Designing a minibinder against a Burkholderiales thioredoxin domain-containing protein

This site mixes oily and charged chemistry at close quarters. Leucines, an isoleucine, a tryptophan and prolines lie among arginines and acidic residues, spread over strands, helices and loops. A binder has to cover the nonpolar parts without burying a charge that has no partner. The target is a thioredoxin domain-containing protein from Burkholderiales, and the binder is a helical chain of 64 residues.

Target sequence: MMITRRHWIASLLLPAMPVPGKTPTFASNFEGAMLQDQEGRPFRLAALAGKSILYNFVYTGCSTVCPMQTRVLAEVQQGLAAKVRDQVHFVSVSLDPRNDSPMVLKAFALRMGADLAHWSFVTGRPSDIERVADQLRLFKATPEARRPDDHATSLWLADREGRLIQRYPGNPPDPARLVSELTQLQTLALPR

Starting binder sequence: MSSLEQHEVLEFFADKVEEKIEKEGISLEEAAKQIYPEFKKYLPEMSLEEWLYYLKIANHKYYQ

Backbone model:
């Protein structure tokens, strides 16, 4: 683990010194993307302002990892106290938009036990999804060799101001850790 | 800087803080204060208070 982190650190130090500015939001990775939710409605992350958001990336044609991950996240959702659940939203973004229509995503979500009042399953234009995947480095292969099941399984947590504050292992997720940390996040004071 | 790039800086320094706590047996707050001058070179807009917010999330075992 230390060798992996040190190599990551070396890659981080190659870019020029950052300029001062406001903390970017995780939602900025979706700027310009035309997205739809599982109801076929335009999806805008701005409508979730003020909520903590747990993101993952899904492919409904995946036989094992995506169904398992989504079922565990449904368990996390059910494990949250009602007050916490109202303050947290889950966003699952398809990496296979050509096959994951809103109807396909909705059927998948319901099979996995998702509560869609607090969870959006999102698809969009293939070019927009490819751009998001590139910005987040979700795939190691080039776009031409890319397969949907060749993506990072990390879970991404944004706070109520949209700041990316944590990444979690997603294969498998740790449901007890997720319930605990989503609950604790609601009690932390947001620095101004 | 992108949200991912910023978070990678936060992850790197969270690891350094954890190493310092383990090595020296000091508190999260003390370790952060000692490392903050180096950290600020990468994220100059982030105050120590803002950084402690992220560190408590990243190192929840030291959260009170």
């Amino acid at each position: 683990m230390m060798i992996t982190r040190r190599h990551w650190i070396a890659s981080l130090l190659l870019p020029a010194m950052p300029v001062p500015g406001k903390t970017p939001t995780f939602a900025s990775n979706f700027e310009g993307a035309m997205l739809q939710d599982q109801e076929g409605r335009p999806f805008r992350l701005a409508a979730l302002a003020g909520k903590s958001i747990l993101y993952n990336f899904v492919y409904t044609g995946c036989s094992t990892v995506c169904p398992m991950q989504t079922r565990v996240l449904a368990e996390v959702q059910q494990g949250l106290a009602a007050k916490v659940r109202d303050q947290v939203h889950f966003v699952s973004v398809s990496l296979d938009p050509r096959n994951d229509s809103p109807m396909v995503l909705k059927a998948f979500a319901l099979r996995m036990g998702a509560d869609l009042a607090h969870w959006s399953f999102v698809t969009g234009r293939p070019s927009d999804i490819e751009r998001v995947a590139d910005q987040l480095r979700l795939f190691k292969a080039t776009p031409e060799a890319r397969r949907p099941d060749d993506h990072a399984t990390s879970l991404w947590l944004a706070d109520r101001e949209g700041r990316l504050i944590q990444r979690y292992p997603g294969n498998p997720p740790d449901p007890a850790r997720l319930v605990s940390e989503l609950t604790q996040l609601q009690t932390l004071a947001l620095p101004r | 800087m992108s949200s991912l790039e910023q978070h990678e800086v936060l992850e790197f320094f969270a690891d350094k803080v954890e190493e310092k706590i383990e090595k020296e047996g000091i508190s999260l707050e003390e370790a952060a204060k000692q490392i903050y001058p180096e950290f600020k070179k990468y994220l100059p807009e982030m105050s120590l208070e803002e950084w402690l917010y992220y560190l408590k999330i990243a190192n929840h075992k030291y959260y009170q």

All structures here are computed, and every change in binding reflects a model's assessment of the predicted interface, with nothing measured. Each candidate is made from the working design, the best one so far, and compared with it.

At the start, the binder's first helix lies against target P24, the patch formed by L136, R137 and W156, and the stretch from L164 to R167. Its third helix meets target R163, I165 and the tail from L188 to P191.

The first candidate combines K41E and E50Q. Binder K41, in the second helix, has no steady target contact, while E50, in the third, rests against target P191. Predicted affinity decreases. The new E41 only grazes target P18, and Q50 stays against P191. Two hydrogen bonds disappear elsewhere, from binder H7 to the backbone of target L164 and from binder Y53 to target D159. Their loss may explain the decline, but it cannot be assigned to either substitution, and both are dropped.

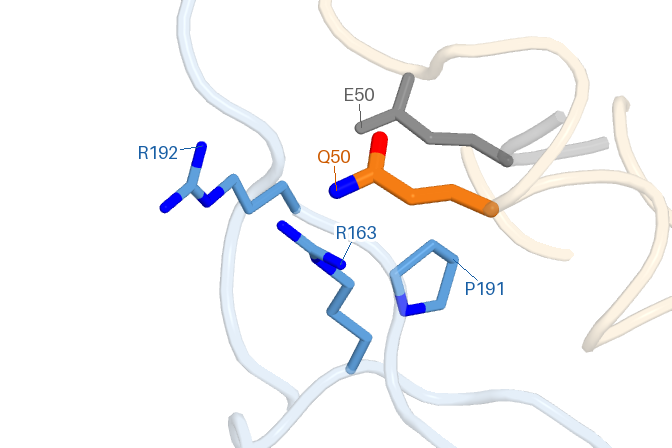
E50Q is shown near target R163, P191 and R192, with the old side chain in gray, the new one in orange and target residues in blue. Only one of the repeated predictions is pictured each time, with dashes for its possible hydrogen bonds; the text follows the consensus of the predictions, so the two can differ.

The next candidate makes E8R and E19N in the first helix. Binder E8 forms a salt bridge with target R137, and E19 makes no regular contact. The pair is predicted to impair binding severely, and the model cannot place the binder with confidence. Arginine at position 8 would face a like charge where glutamate faces an opposite one. Repulsion is a plausible cause, although a contribution from E19N cannot be excluded.

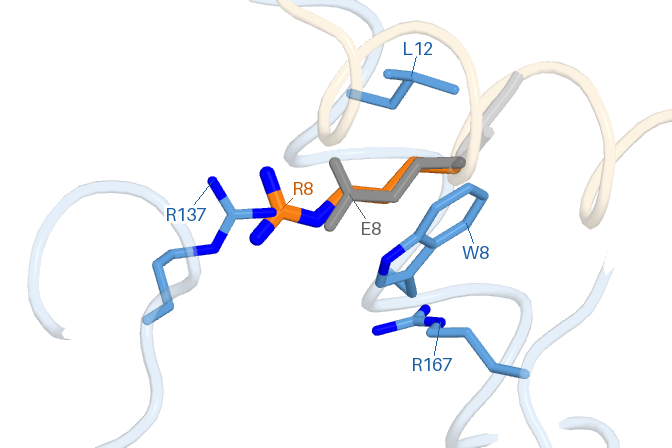
E8R is shown with target R137, R167, W8 and L12, with the variant laid onto the earlier design's pose.

Q6L replaces a glutamine in the binder's first helix that lies against target P24. Predicted affinity decreases, so glutamine stays. The leucine keeps the contact with P24 and adds one with T23, which shows that touching more of the target need not help. This spot may suit a neutral polar side chain better than a purely oily one, though the contacts do not establish why.

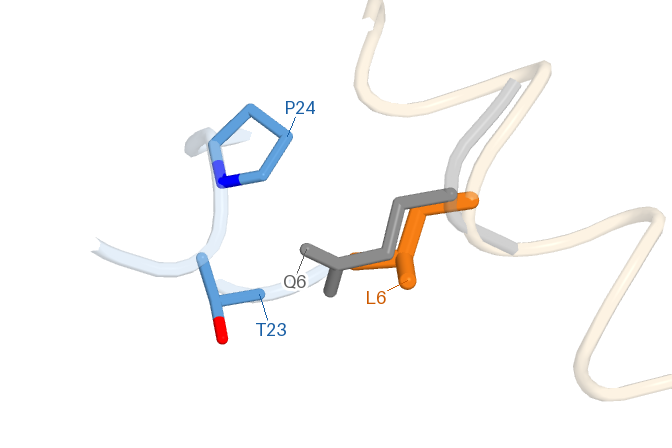
Q6L is shown beside target T23 and P24.

D15P puts proline into the first helix, replacing an aspartate with no steady target contact. This substitution is predicted to improve binding, and it enters the working design. The proline also stays clear of the target, and binder H7 stops resting against target R167, so the contacts do not explain the gain. Proline lacks a backbone amide hydrogen and often bends a helix, and it may alter how the nearby interface residues are presented. That is only an inference, since proline within a helix is usually a risk.

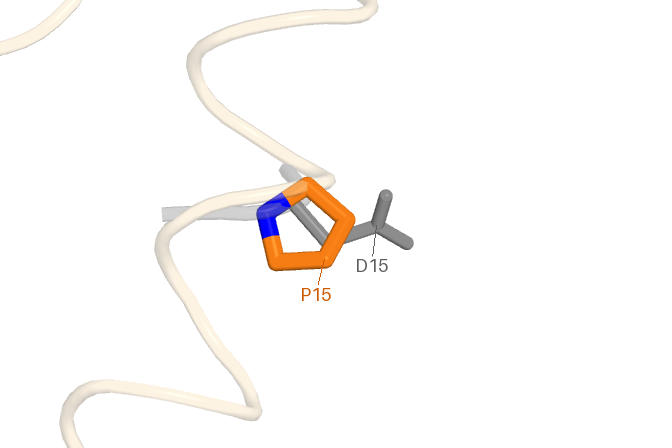
D15P is shown with the old binder laid onto the new pose, and no target residue is close enough to be drawn.

In the following candidate, L4Q changes a first-helix leucine that nestles against target L136, R137 and W156. Predicted affinity falls sharply, and no reliable binding pose emerges. Leucine is well suited to covering another leucine, a tryptophan ring and the hydrocarbon stem of an arginine. Glutamine is similar in size, but its amide would give up water on burial with little in return. The result suggests that L4 is a hydrophobic anchor, and it is retained.

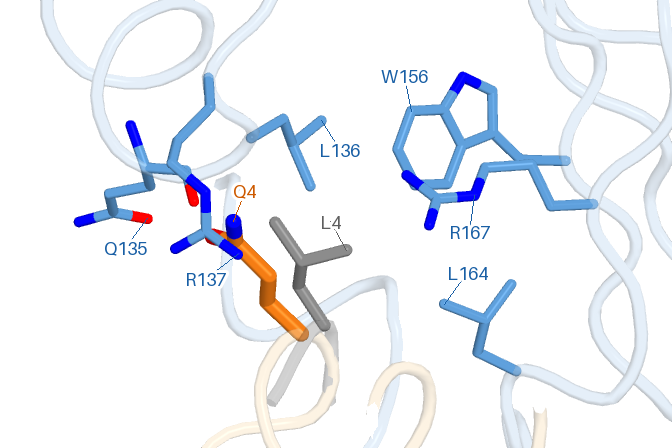
L4Q is laid onto the earlier design's pose among target Q135, L136, R137, W156, L164 and R167.

E50D shortens an acidic side chain in the third helix by one carbon. In the current working design, binder E50 forms a hydrogen bond with target T23 and a salt bridge with R163, besides touching P191. The shorter residue is predicted to impair binding and is not kept. D50 holds on to P191 but loses both polar interactions, and new contacts from binder H7 to target R167 and binder E49 to target P191 do not compensate. Taken with the earlier E50Q candidate, this suggests that both reach and charge matter here.

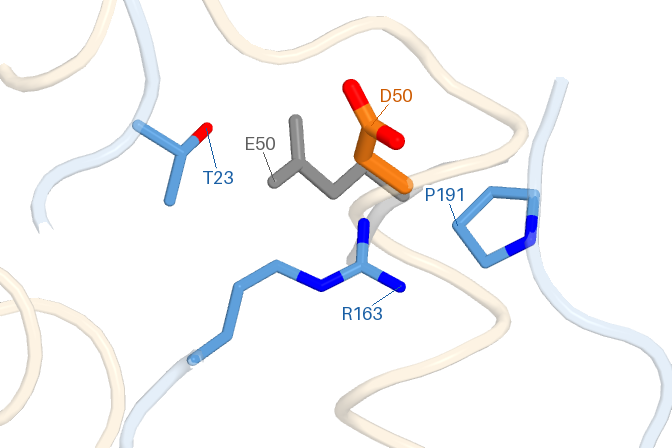
E50D is shown with target T23, R163 and P191.

Q6L is then tried on the working design that carries D15P, where binder Q6 still lies against target P24. This time the decrease in predicted affinity is large, and the binder's position is uncertain, leaving no trustworthy contacts to interpret. Leucine fares poorly in both backgrounds, which supports a preference for glutamine, but the size of the penalty appears to depend on the rest of the binder.

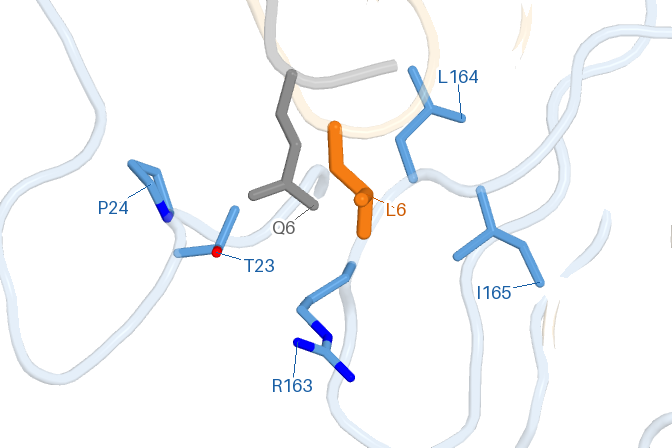
Q6L is shown with target T23, P24, R163, L164 and I165.

Q64M changes the binder's last residue, a loop glutamine that only brushes target Q184. Predicted affinity is essentially unchanged, and the working design keeps glutamine. Methionine settles more fully against Q184, while binder I57 loses contact with target L185. The two changes may offset each other, or a contact at a mobile chain end may simply count for little.

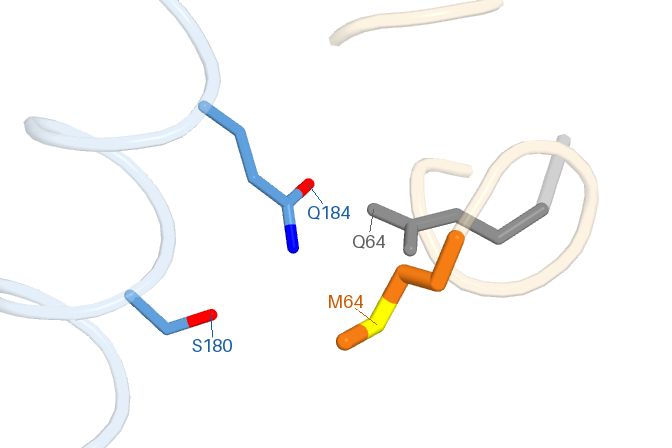
Q64M is shown near target S180 and Q184.

At the other end of the binder, S2I and S3Y are made together. S2, just before the first helix, makes slight contact with target P24. S3, within the helix, rests on P24 and hydrogen bonds to target N29. The combination is predicted to impair binding greatly, and the model finds no convincing placement. Serines often help to start a helix, and their small size lets it approach a surface closely. Bulky replacements could spoil either role or cost the bond to N29, but this candidate cannot separate their effects.

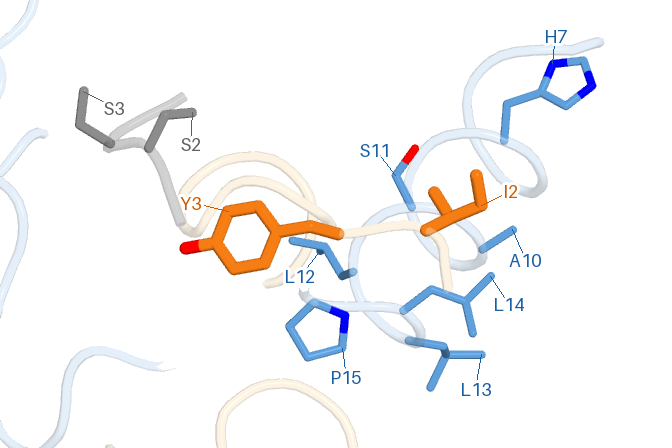
S3Y and S2I are laid onto the earlier design's pose, with target H7 and the target stretch from A10 to P15 drawn.

H7M alters the face of the first helix that meets the target's strand. Binder H7 lies along target L164, I165 and Q166 and, in this working design, hydrogen bonds to the backbone of R167. Predicted affinity increases, and M7 is carried forward. Methionine gives up the hydrogen bond but lies along all of L164 to R167. Binder S3 also gains contact with target L164, while binder I57 loses contact with target I165. A flexible nonpolar chain probably fits this partly hydrophobic stretch better than a rigid polar ring.

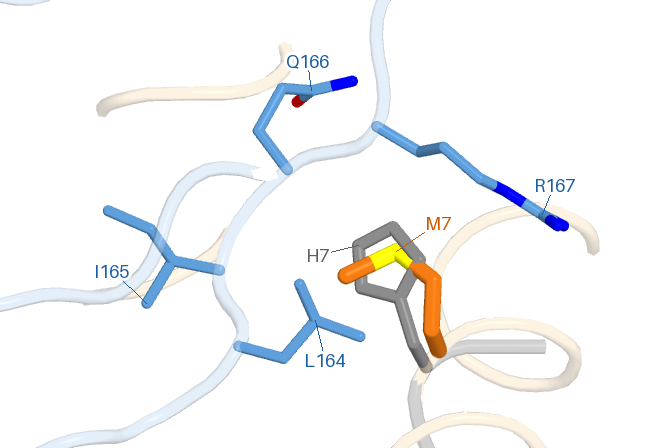
H7M is shown against target L164, I165, Q166 and R167.

S2L, made alone, replaces the binder serine that grazes target P24. Predicted affinity drops steeply, with no dependable pose for the complex. A bulky hydrophobic residue at position 2 is therefore enough to upset the prediction without any change at position 3. The slight contact made by S2 does not explain this, but a role in starting the helix would fit both the leucine and isoleucine results. Serine stays.

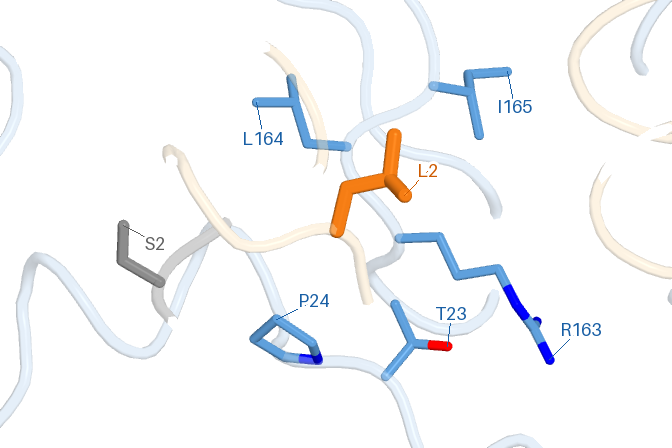
S2L is laid onto the earlier design's pose near target T23, P24, R163, L164 and I165.

Another candidate pairs A58M with H60S. Binder A58, in the third helix, lightly touches target Q166. H60, in the loop that follows, hydrogen bonds to target E181 and rests against E181 and Q184. Together the substitutions are predicted to improve binding, and both join the working design. S60 keeps the hydrogen bond with much less bulk, and M58 just reaches target I165 and Q166. Binder Y53 and I57 both gain contact with target I165, while M7 loses contact with R167. The third helix may now sit more snugly over I165, though neither substitution can be credited alone.

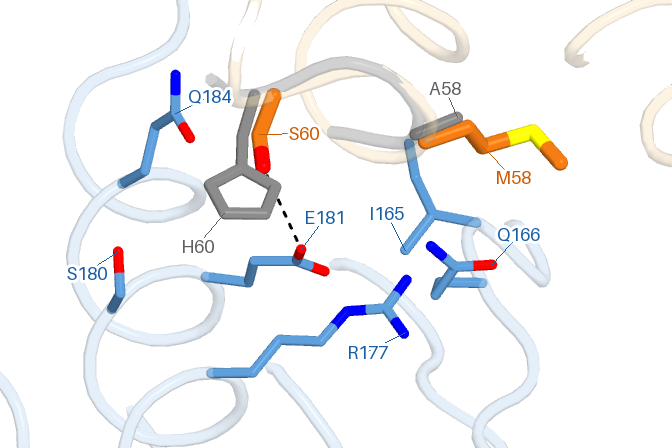
H60S and A58M are shown with target I165, Q166, R177, S180, E181 and Q184.

Q6E and E45G come next. Binder Q6 lies against target P24, and E45, in the loop before the third helix, skims target G21. Predicted affinity decreases greatly, and both are dropped. The binder shifts, with E6 forming a salt bridge to target R163 and G45 making no steady contact. Binder Y54 gains hydrogen bonds to target D159 and R163, and M7 regains R167, but Y53 loses its hold on D159 and S3 leaves L164. The new charge may draw the binder out of a better arrangement, or glycine may loosen the loop. In either case, extra polar bonds do not ensure a better prediction.

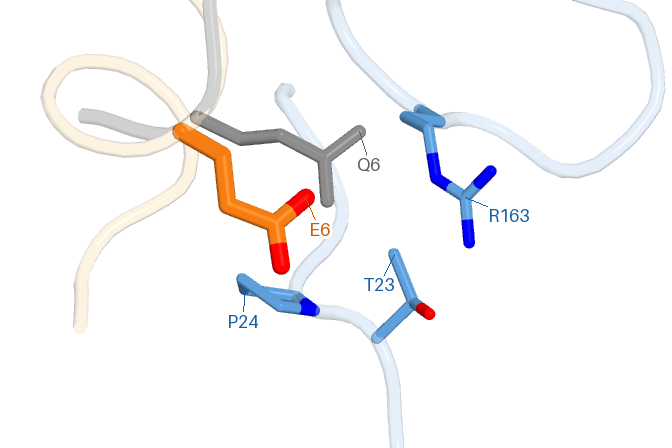
Q6E is shown with target T23, P24 and R163, with the old binder laid onto the new pose.

E8W and E50W exchange two binder glutamates for large aromatic residues. E8 pairs with target R137, while E50 pairs with R163, hydrogen bonds to T23 and touches P191. The exchange is predicted to impair binding severely and is not adopted. W8 hardly reaches target R167, and W50 lies against R163, I165 and P191. The pose moves, bringing binder S3, E5 and Q6 to target F26, P18 and T23, respectively, and away from the pairings of S3 with L164, Q6 with P24 and M7 with I165. Aromatic surface apparently cannot replace the lost salt bridges, although each substitution's share is unknown.

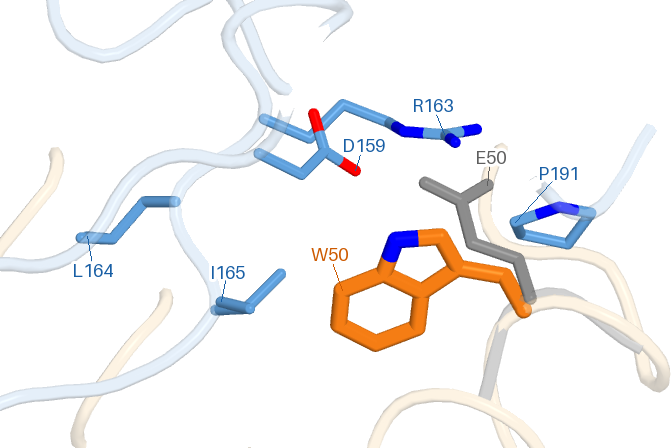
E50W is shown with target D159, R163, L164, I165 and P191, with the old binder laid onto the new pose.

E8A and Y54F each trim a polar group. Binder E8 has its salt bridge to target R137, and Y54, in the third helix, lies against target R163 and I165. A large decrease in predicted affinity follows, and the working design stands. A8 makes no steady contact, whereas F54 keeps the tyrosine's partners. Binder Y53 loses contact with target R163 and A189, and the backbone of binder K56 loses a hydrogen bond to target Q184. The missing salt bridge is a likely cause, since every candidate lacking E8 fares much worse. Each also carries a second substitution, however, and the hydroxyl of Y54 may matter too.

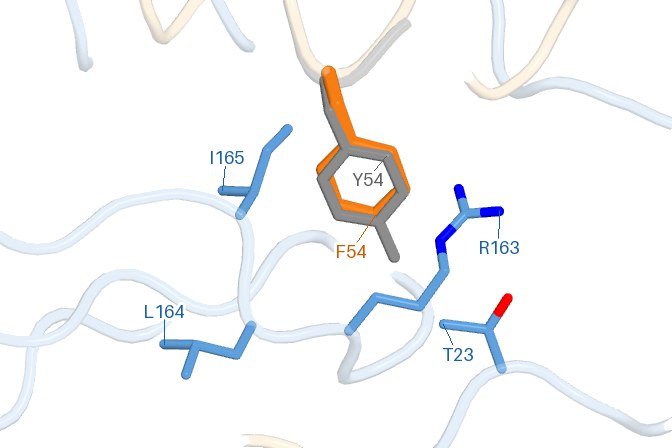
Y54F is shown with target T23, R163, L164 and I165.

The best design overall carries H7M, D15P, A58M and H60S. Its predicted binding is far better than that of the starting design, and its interface is modelled with confidence.

Final binder sequence: MSSLEQMEVLEFFAPKVEEKIEKEGISLEEAAKQIYPEFKKYLPEMSLEEWLYYLKIMNSKYYQ

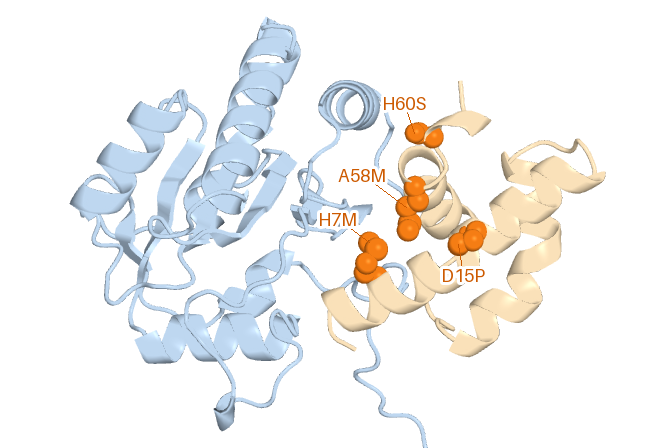
The final complex is shown with the target in pale blue, the binder in pale orange and side chains that differ from the start as orange spheres.

Against this target, the predictions favor a first helix with nonpolar side chains at binder positions 4 and 7: leucine against target L136, R137 and W156, and methionine along L164 to Q166. They favor small polar residues at the start of that helix, neutral glutamine at position 6 beside target P24 and, for reasons the contacts leave unclear, proline at position 15. Glutamates meet the target's arginines, with binder E8 facing R137, E11 facing R167 and E50 reaching R163 and T23. The evidence for E8 comes only from paired substitutions, and E11 is untested.

On the third helix, the predictions favor covering target I165, L185 and the tail from L188 to P191. Binder Y53, Y54 and I57 share this work, with Y53 also bonding to target D159, though none is tested alone. M58 and S60 are favored as a pair, with the serine bonding to target E181. The predictions argue against bulky hydrophobic residues at position 2, a polar replacement at 4, leucine at 6, a shorter acid at 50 and, less certainly, giving up the negative charge at 8 or 50.